The starting design is an 85-residue helical minibinder that rests its second and third helices against a dodecin domain-containing protein from Gammaproteobacteria, covering part of a target helix and the strands beside it.

Target sequence: MMSVSSVSNVSAASPVSFQDALQKGYARASQTLRGIETIEIVAERANVEAGEVKEYVVDLKIVFTLEK

Starting binder sequence: SVRELAKKVLGKVEDMIKETKALAKTANKGDKVFLTAQLKLFQDIRKELKGELSGKIPMDELAVKAALKSAESKKKKNEKLKASQ

Every structure and binding outcome here comes from computational prediction, not from measurement. Target residues are always identified as the target's; all others belong to the binder.

On helix 2, Val33 lies against target strand residues Glu37, Thr38 and Ile39, while Gly30 and Phe34 meet target Tyr26. Ala37 and Leu41 sit between the target's helix and strand, and Asp44 and Glu48 lie near target Glu44. On helix 3, Ala66, Ser70, Ser73, Lys74 and Lys77 follow the target from its Ser17 to its Gln23.

## Ser70Asp

What happens when Ser70Asp puts an acid on helix 3? The candidate ranks lower, so the start remains the working design. Ser70 hydrogen-bonds to the backbone of target Phe18 and Gln19. With aspartate there, the binder cannot be placed reliably, which leaves no new contacts to explain the drop.

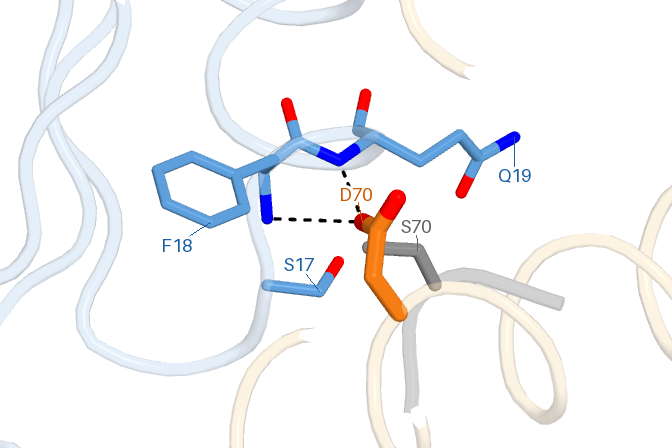
Ser70Asp, with the old side chain in gray, the new one in orange, and target Ser17, Phe18 and Gln19 in blue. In every panel, a dashed line is a polar contact in that particular model; only those that persist from model to model count as bonds in the text.

## Asp44Lys

How does a charge reversal on helix 2, Asp44Lys, fare? It ranks far higher and becomes the working design. Aspartate holds a negative charge close to target Glu44, whereas lysine lies against that residue and forms a salt bridge with it. Turning repulsion into attraction probably explains the gain. New hydrogen bonds also link Gln38 to target Gln19 and Lys40 to the backbone of target Ile39.

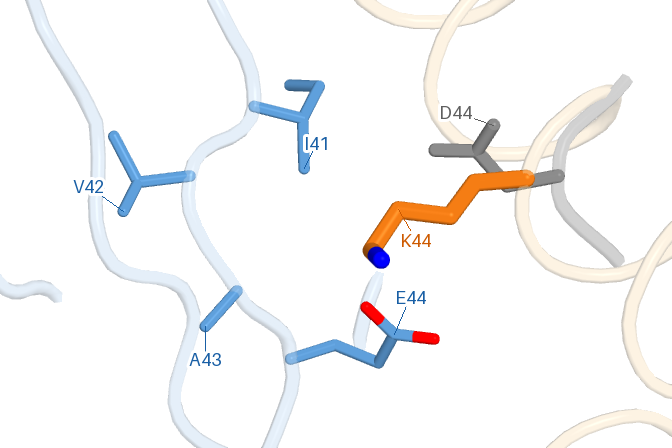
Asp44Lys beside the target stretch from Ile41 to Glu44.

## Ile45Arg/Ser73Asp

What comes of adding a charge to each contacting helix with Ile45Arg/Ser73Asp? The pair is superior by the score, and both changes are carried forward. Ile45 only grazes target Phe18 and Glu44, while Arg45 offers that glutamate another salt bridge. Asp73 trades serine's hydrogen bond to target Ser17 for contact with target Val16, and sits near the like-charged target Asp20. Arginine looks the likelier contributor, but this candidate cannot separate the two.

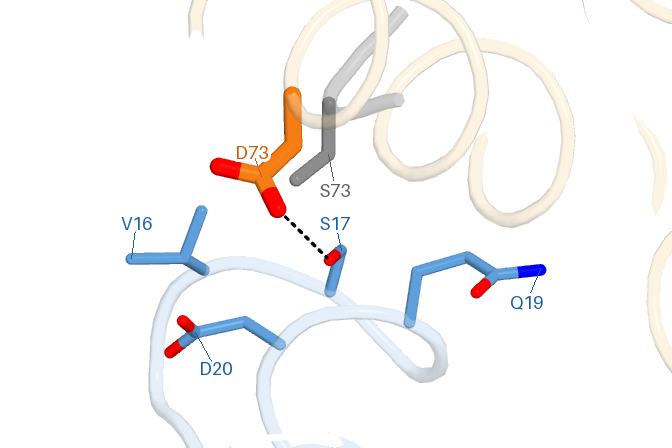
Ser73Asp with target Val16, Ser17, Gln19 and Asp20.

## Lys77Phe

Does an aromatic ring suit the far end of helix 3, as in Lys77Phe? This candidate is expected to be a much weaker binder and is set aside. In the working design, Lys77 forms a salt bridge with target Asp20 and a hydrogen bond with target Gln23. Phenylalanine can make neither and leans on target Gln19 instead. The whole binder shifts, and distant Gly30 loses its backbone hydrogen bond to target Tyr26.

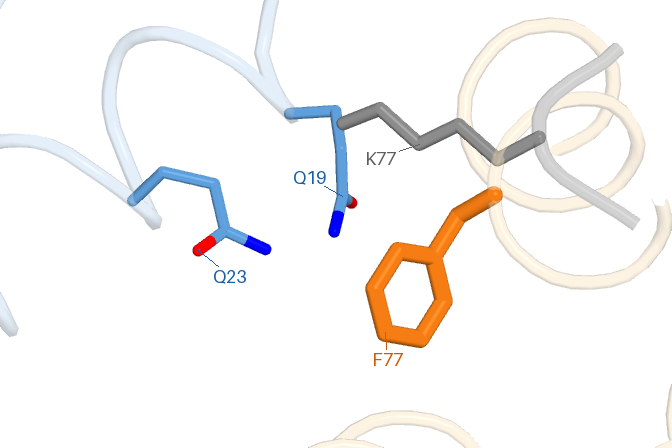
Lys77Phe near target Gln19 and Gln23, with the old binder laid onto the new pose.

## Leu41Phe

What does Leu41Phe, a larger hydrophobic residue in the middle of helix 2, do? It ranks lower, and leucine stays. Leu41 touches target Phe18, Gln19, Ile41 and Glu44, and the ring keeps all but the glutamine. Nearby, Ala37 and Gln38 lose touch with target Leu22, and Gln38 loses its hydrogen bond to target Gln19. The extra bulk may hold these neighbours away from the surface.

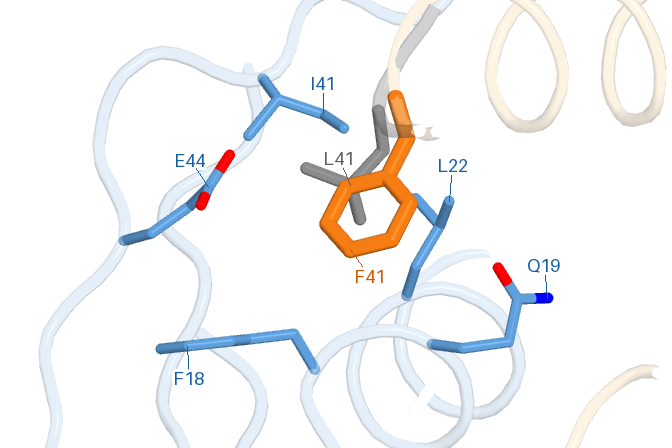
Leu41Phe among target Phe18, Gln19, Leu22, Ile41 and Glu44.

## Val33Met/Ser70Arg

How does the design respond when Val33Met/Ser70Arg lengthens a side chain on each helix? The result is far inferior by the score, and neither change is kept. Valine's fit against the target strand and serine's hydrogen bonds to the target backbone are both at stake. No trustworthy arrangement of the complex emerges, so crowding at either site is only a guess.

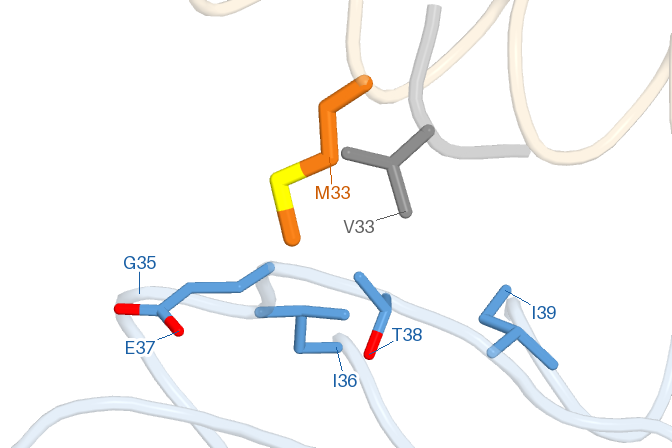
Val33Met, laid onto the earlier design's pose, beside target Gly35 through Ile39.

## Lys44Ile/Lys77Ile

Can hydrophobic side chains stand in for two lysines, as in Lys44Ile/Lys77Ile? The candidate ranks far lower, so both lysines remain. Ile44 still touches target Glu44 but cannot pair with its charge. Ile77 hardly reaches target Gln23, giving up the hydrogen bond there and the salt bridge to target Asp20. These polar patches seem to want charged partners, though each change's share of the loss is unknown.

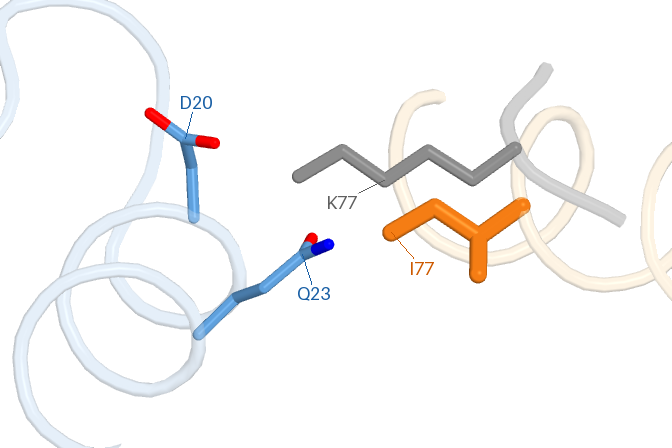
Lys77Ile with target Asp20 and Gln23.

## Ala37Leu

What follows when Ala37Leu enlarges a small residue on helix 2? A much weaker binder is predicted, and alanine is retained. Ala37 nestles against target Leu22 and Ile39. Leucine keeps both and also reaches target Ile41, but Val33 leaves target Glu37, Thr38 and Ile39 for target Tyr26. The larger side chain appears to lever its neighbour off the strand, so a contact gained locally can cost more a turn away.

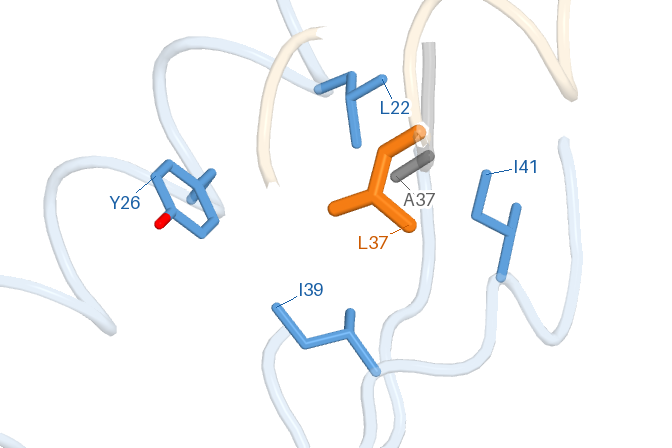
Ala37Leu among target Leu22, Tyr26, Ile39 and Ile41.

## Phe42Leu

Does it matter if Phe42Leu removes a ring from helix 2? The ranking is about the same, and the working design keeps phenylalanine. Either side chain rests against target Gln19, which suggests that this contact does not need an aromatic ring. Small rearrangements elsewhere bring no clear net effect.

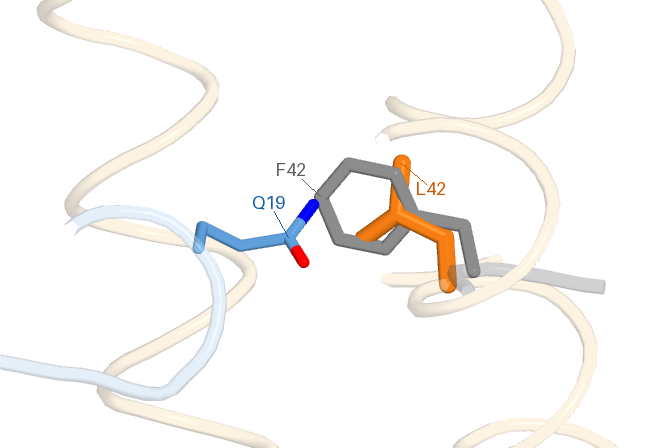
Phe42Leu beside target Gln19.

## Arg45Lys

How do two basic residues compare on helix 2 in Arg45Lys? They come out roughly level by the score, and arginine stays. Lysine preserves the salt bridge to target Glu44, although Glu48 again comes near that acid. The positive charge seems to matter more here than the group that carries it.

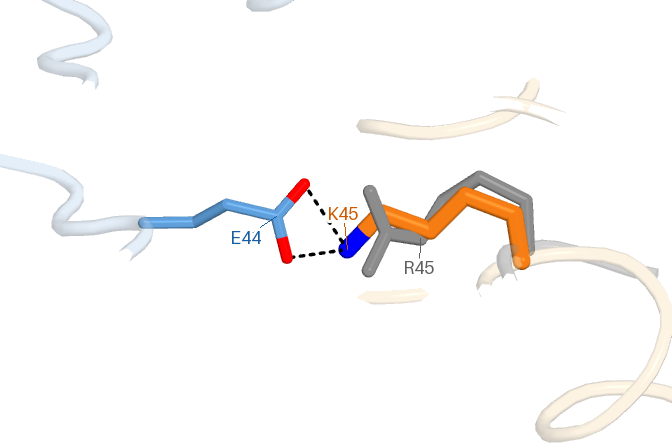
Arg45Lys beside target Glu44.

## Phe34Tyr/Asp73Asn

What if Phe34Tyr/Asp73Asn adds a hydroxyl on helix 2 and removes a charge on helix 3? This candidate is inferior by the score and is dropped. Tyr34 meets target Leu22, Gln23 and Tyr26 just as phenylalanine does. Asn73 stays against target Val16 and no longer sets a like charge near target Asp20. Leu41 exchanges target Phe18 for target Leu22, but the contacts do not clearly explain the decline.

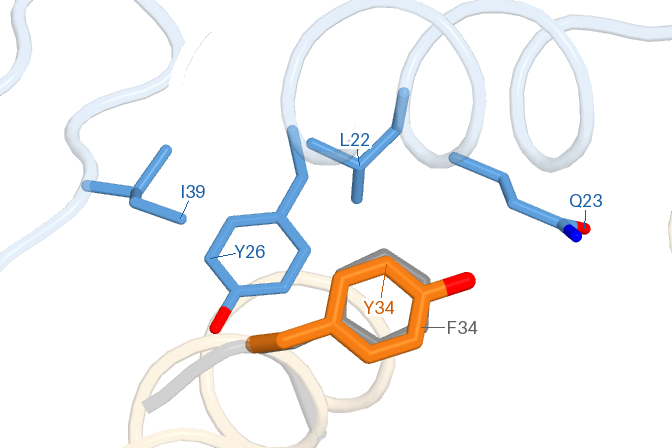
Phe34Tyr with target Leu22, Gln23, Tyr26 and Ile39.

## Phe42Tyr/Lys77Asn

Where does Phe42Tyr/Lys77Asn, with a neutral hydrogen-bonding group on each helix, land? It ranks far below the working design, which is unchanged. Tyr42 gains a hydrogen bond to target Gln19, and Asn77 keeps one to target Gln23, but the salt bridge to target Asp20 disappears. All three replacements of Lys77 remove its charge and accompany large drops, although tyrosine could share the responsibility here.

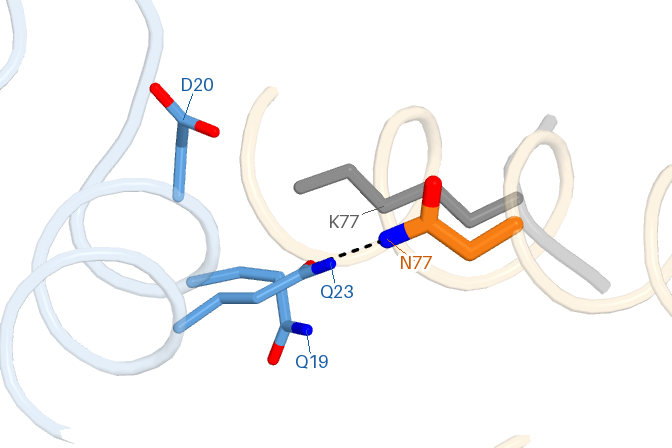
Lys77Asn with target Gln19, Asp20 and Gln23.

## Ser70Asp/Lys74Gly

What results when Ser70Asp/Lys74Gly alters successive turns of helix 3? The candidate is expected to be a stronger binder and takes over as the working design. Like serine, Asp70 hydrogen-bonds to the backbone of target Phe18 and Gln19. These begin a helix, where exposed amide groups generally welcome a negative charge. Lys74 has no consistent partner beforehand, and Gly74 only brushes target Gln19. Elsewhere, Leu62 reaches target Val48 and Lys69 reaches target Tyr56.

Ser70Asp alone ranks lower in the starting design, so its effect appears to depend on its surroundings. Removing Lys74, the changes already carried forward, or both could make the difference.

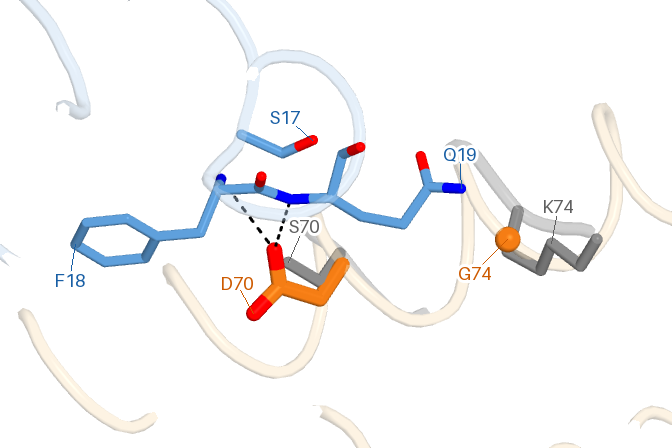
Ser70Asp/Lys74Gly beside target Ser17, Phe18 and Gln19.

## Val33Lys/Arg45His

What is the effect of Val33Lys/Arg45His, which moves positive charge along helix 2? The pair ranks far lower and is not kept. Lysine replaces the compact valine that lies on the target strand, while histidine, mostly uncharged at neutral pH, replaces a salt-bridge partner of target Glu44. Either could be costly, but the modelled complex is too uncertain to show which.

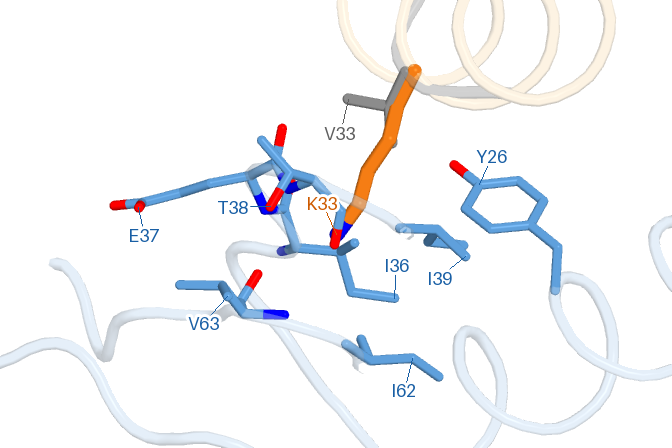
Val33Lys, laid onto the earlier design's pose, near target Tyr26 and the target stretch from Ile36 to Ile39.

## Val33Met/Asp70Phe

How does more hydrophobic surface on both helices, through Val33Met/Asp70Phe, affect the design? Predicted binding is much weaker, so the working design stands. Met33 reaches target Tyr26 and Ile36 but leaves target Thr38, and both Gly30 and Phe34 lose their hold on target Tyr26. Phe70 retains a backbone hydrogen bond with target Gln19 but lacks aspartate's bond to target Phe18. Both sites may prefer short side chains, though neither change is tested alone.

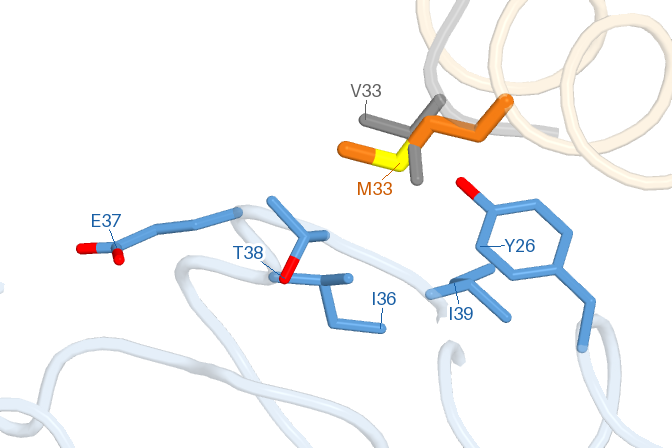
Val33Met among target Tyr26, Ile36, Glu37, Thr38 and Ile39.

## Asp73Ser

What happens when Asp73Ser restores a starting residue on helix 3? The ranking hardly moves, and aspartate is kept. By now Asp73 hydrogen-bonds to target Ser17 and touches target Gln19, still close to target Asp20. Serine hydrogen-bonds to target Ser17 and Gln19 without that like-charge pairing. The tie hints that Arg45 drives the earlier gain from Ile45Arg/Ser73Asp, although the surrounding sequence now differs.

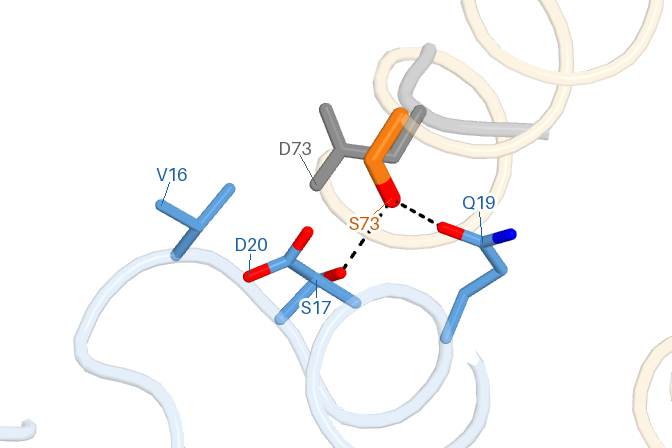
Asp73Ser with target Val16, Ser17, Gln19 and Asp20.

## Phe34Met/Leu41Pro

How does helix 2 take to Phe34Met/Leu41Pro? The candidate is far inferior by the score and is discarded. Phe34 covers target Leu22, Gln23 and Tyr26, and Leu41 meets target Gln19 and Ile41, but their replacements yield no dependable binding position. Proline lacks the backbone amide hydrogen that a helix uses, so distortion is a plausible cause. Losing the ring may contribute too.

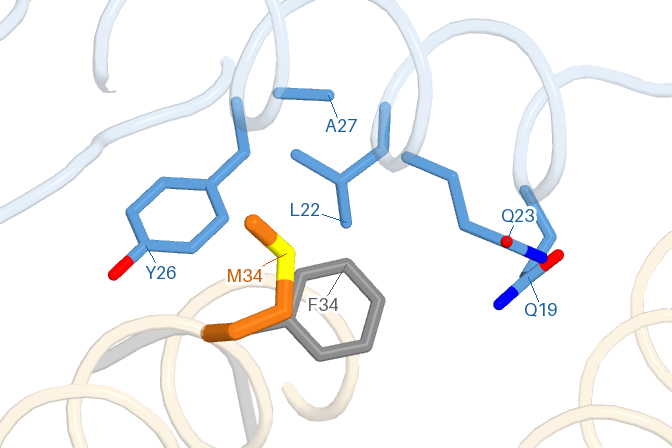
Phe34Met, laid onto the earlier design's pose, near target Leu22, Gln23 and Tyr26.

## The final design and what the target favors

The best design overall is the one reached with Ser70Asp/Lys74Gly. It carries Asp44Lys/Ile45Arg/Ser70Asp/Ser73Asp/Lys74Gly, ranks far higher than the start, and has a confidently predicted interface.

Final binder sequence: SVRELAKKVLGKVEDMIKETKALAKTANKGDKVFLTAQLKLFQKRRKELKGELSGKIPMDELAVKAALKDAEDGKKKNEKLKASQ

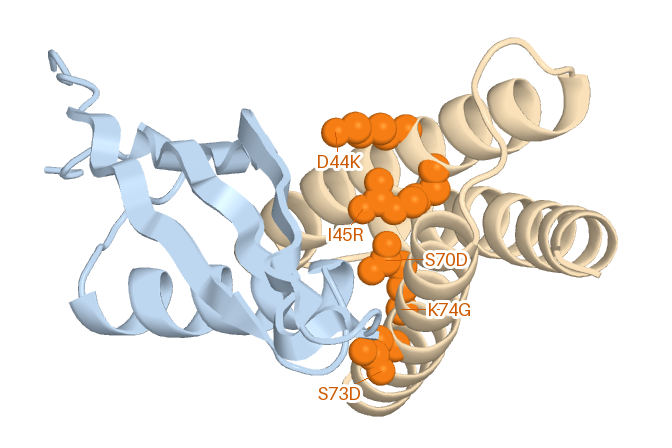
The final complex, with the target in pale blue, the binder in pale orange, and side chains that differ from the start as orange spheres.

The predictions favor a closely fitted hydrophobic face on helix 2, with compact Val33, aromatic Phe34, small Ala37 and medium-sized Leu41 covering the area around target Leu22, Tyr26, Ile39 and Ile41. Beside it, they favor positive charge facing target Glu44. The evidence is clearest for lysine at binder position 44, while arginine and lysine serve about equally at 45.

On helix 3, they favor a short hydrogen-bond acceptor at position 70, facing the start of the target helix; aspartate ranks higher there when paired with Gly74 in the later design. Position 77 does best as lysine, near target Asp20 and Gln23, even though the final model shows only its contact with the glutamine. There is more freedom at binder position 73, which takes serine or aspartate, and at 42 on helix 2, which takes phenylalanine or leucine.

The predictions argue against an acid at binder position 44, extra bulk at 37 or 41, and an uncharged residue at 77. Less certainly, since these appear only in paired changes, they also disfavor long side chains at 33, large ones at 70, and proline within helix 2.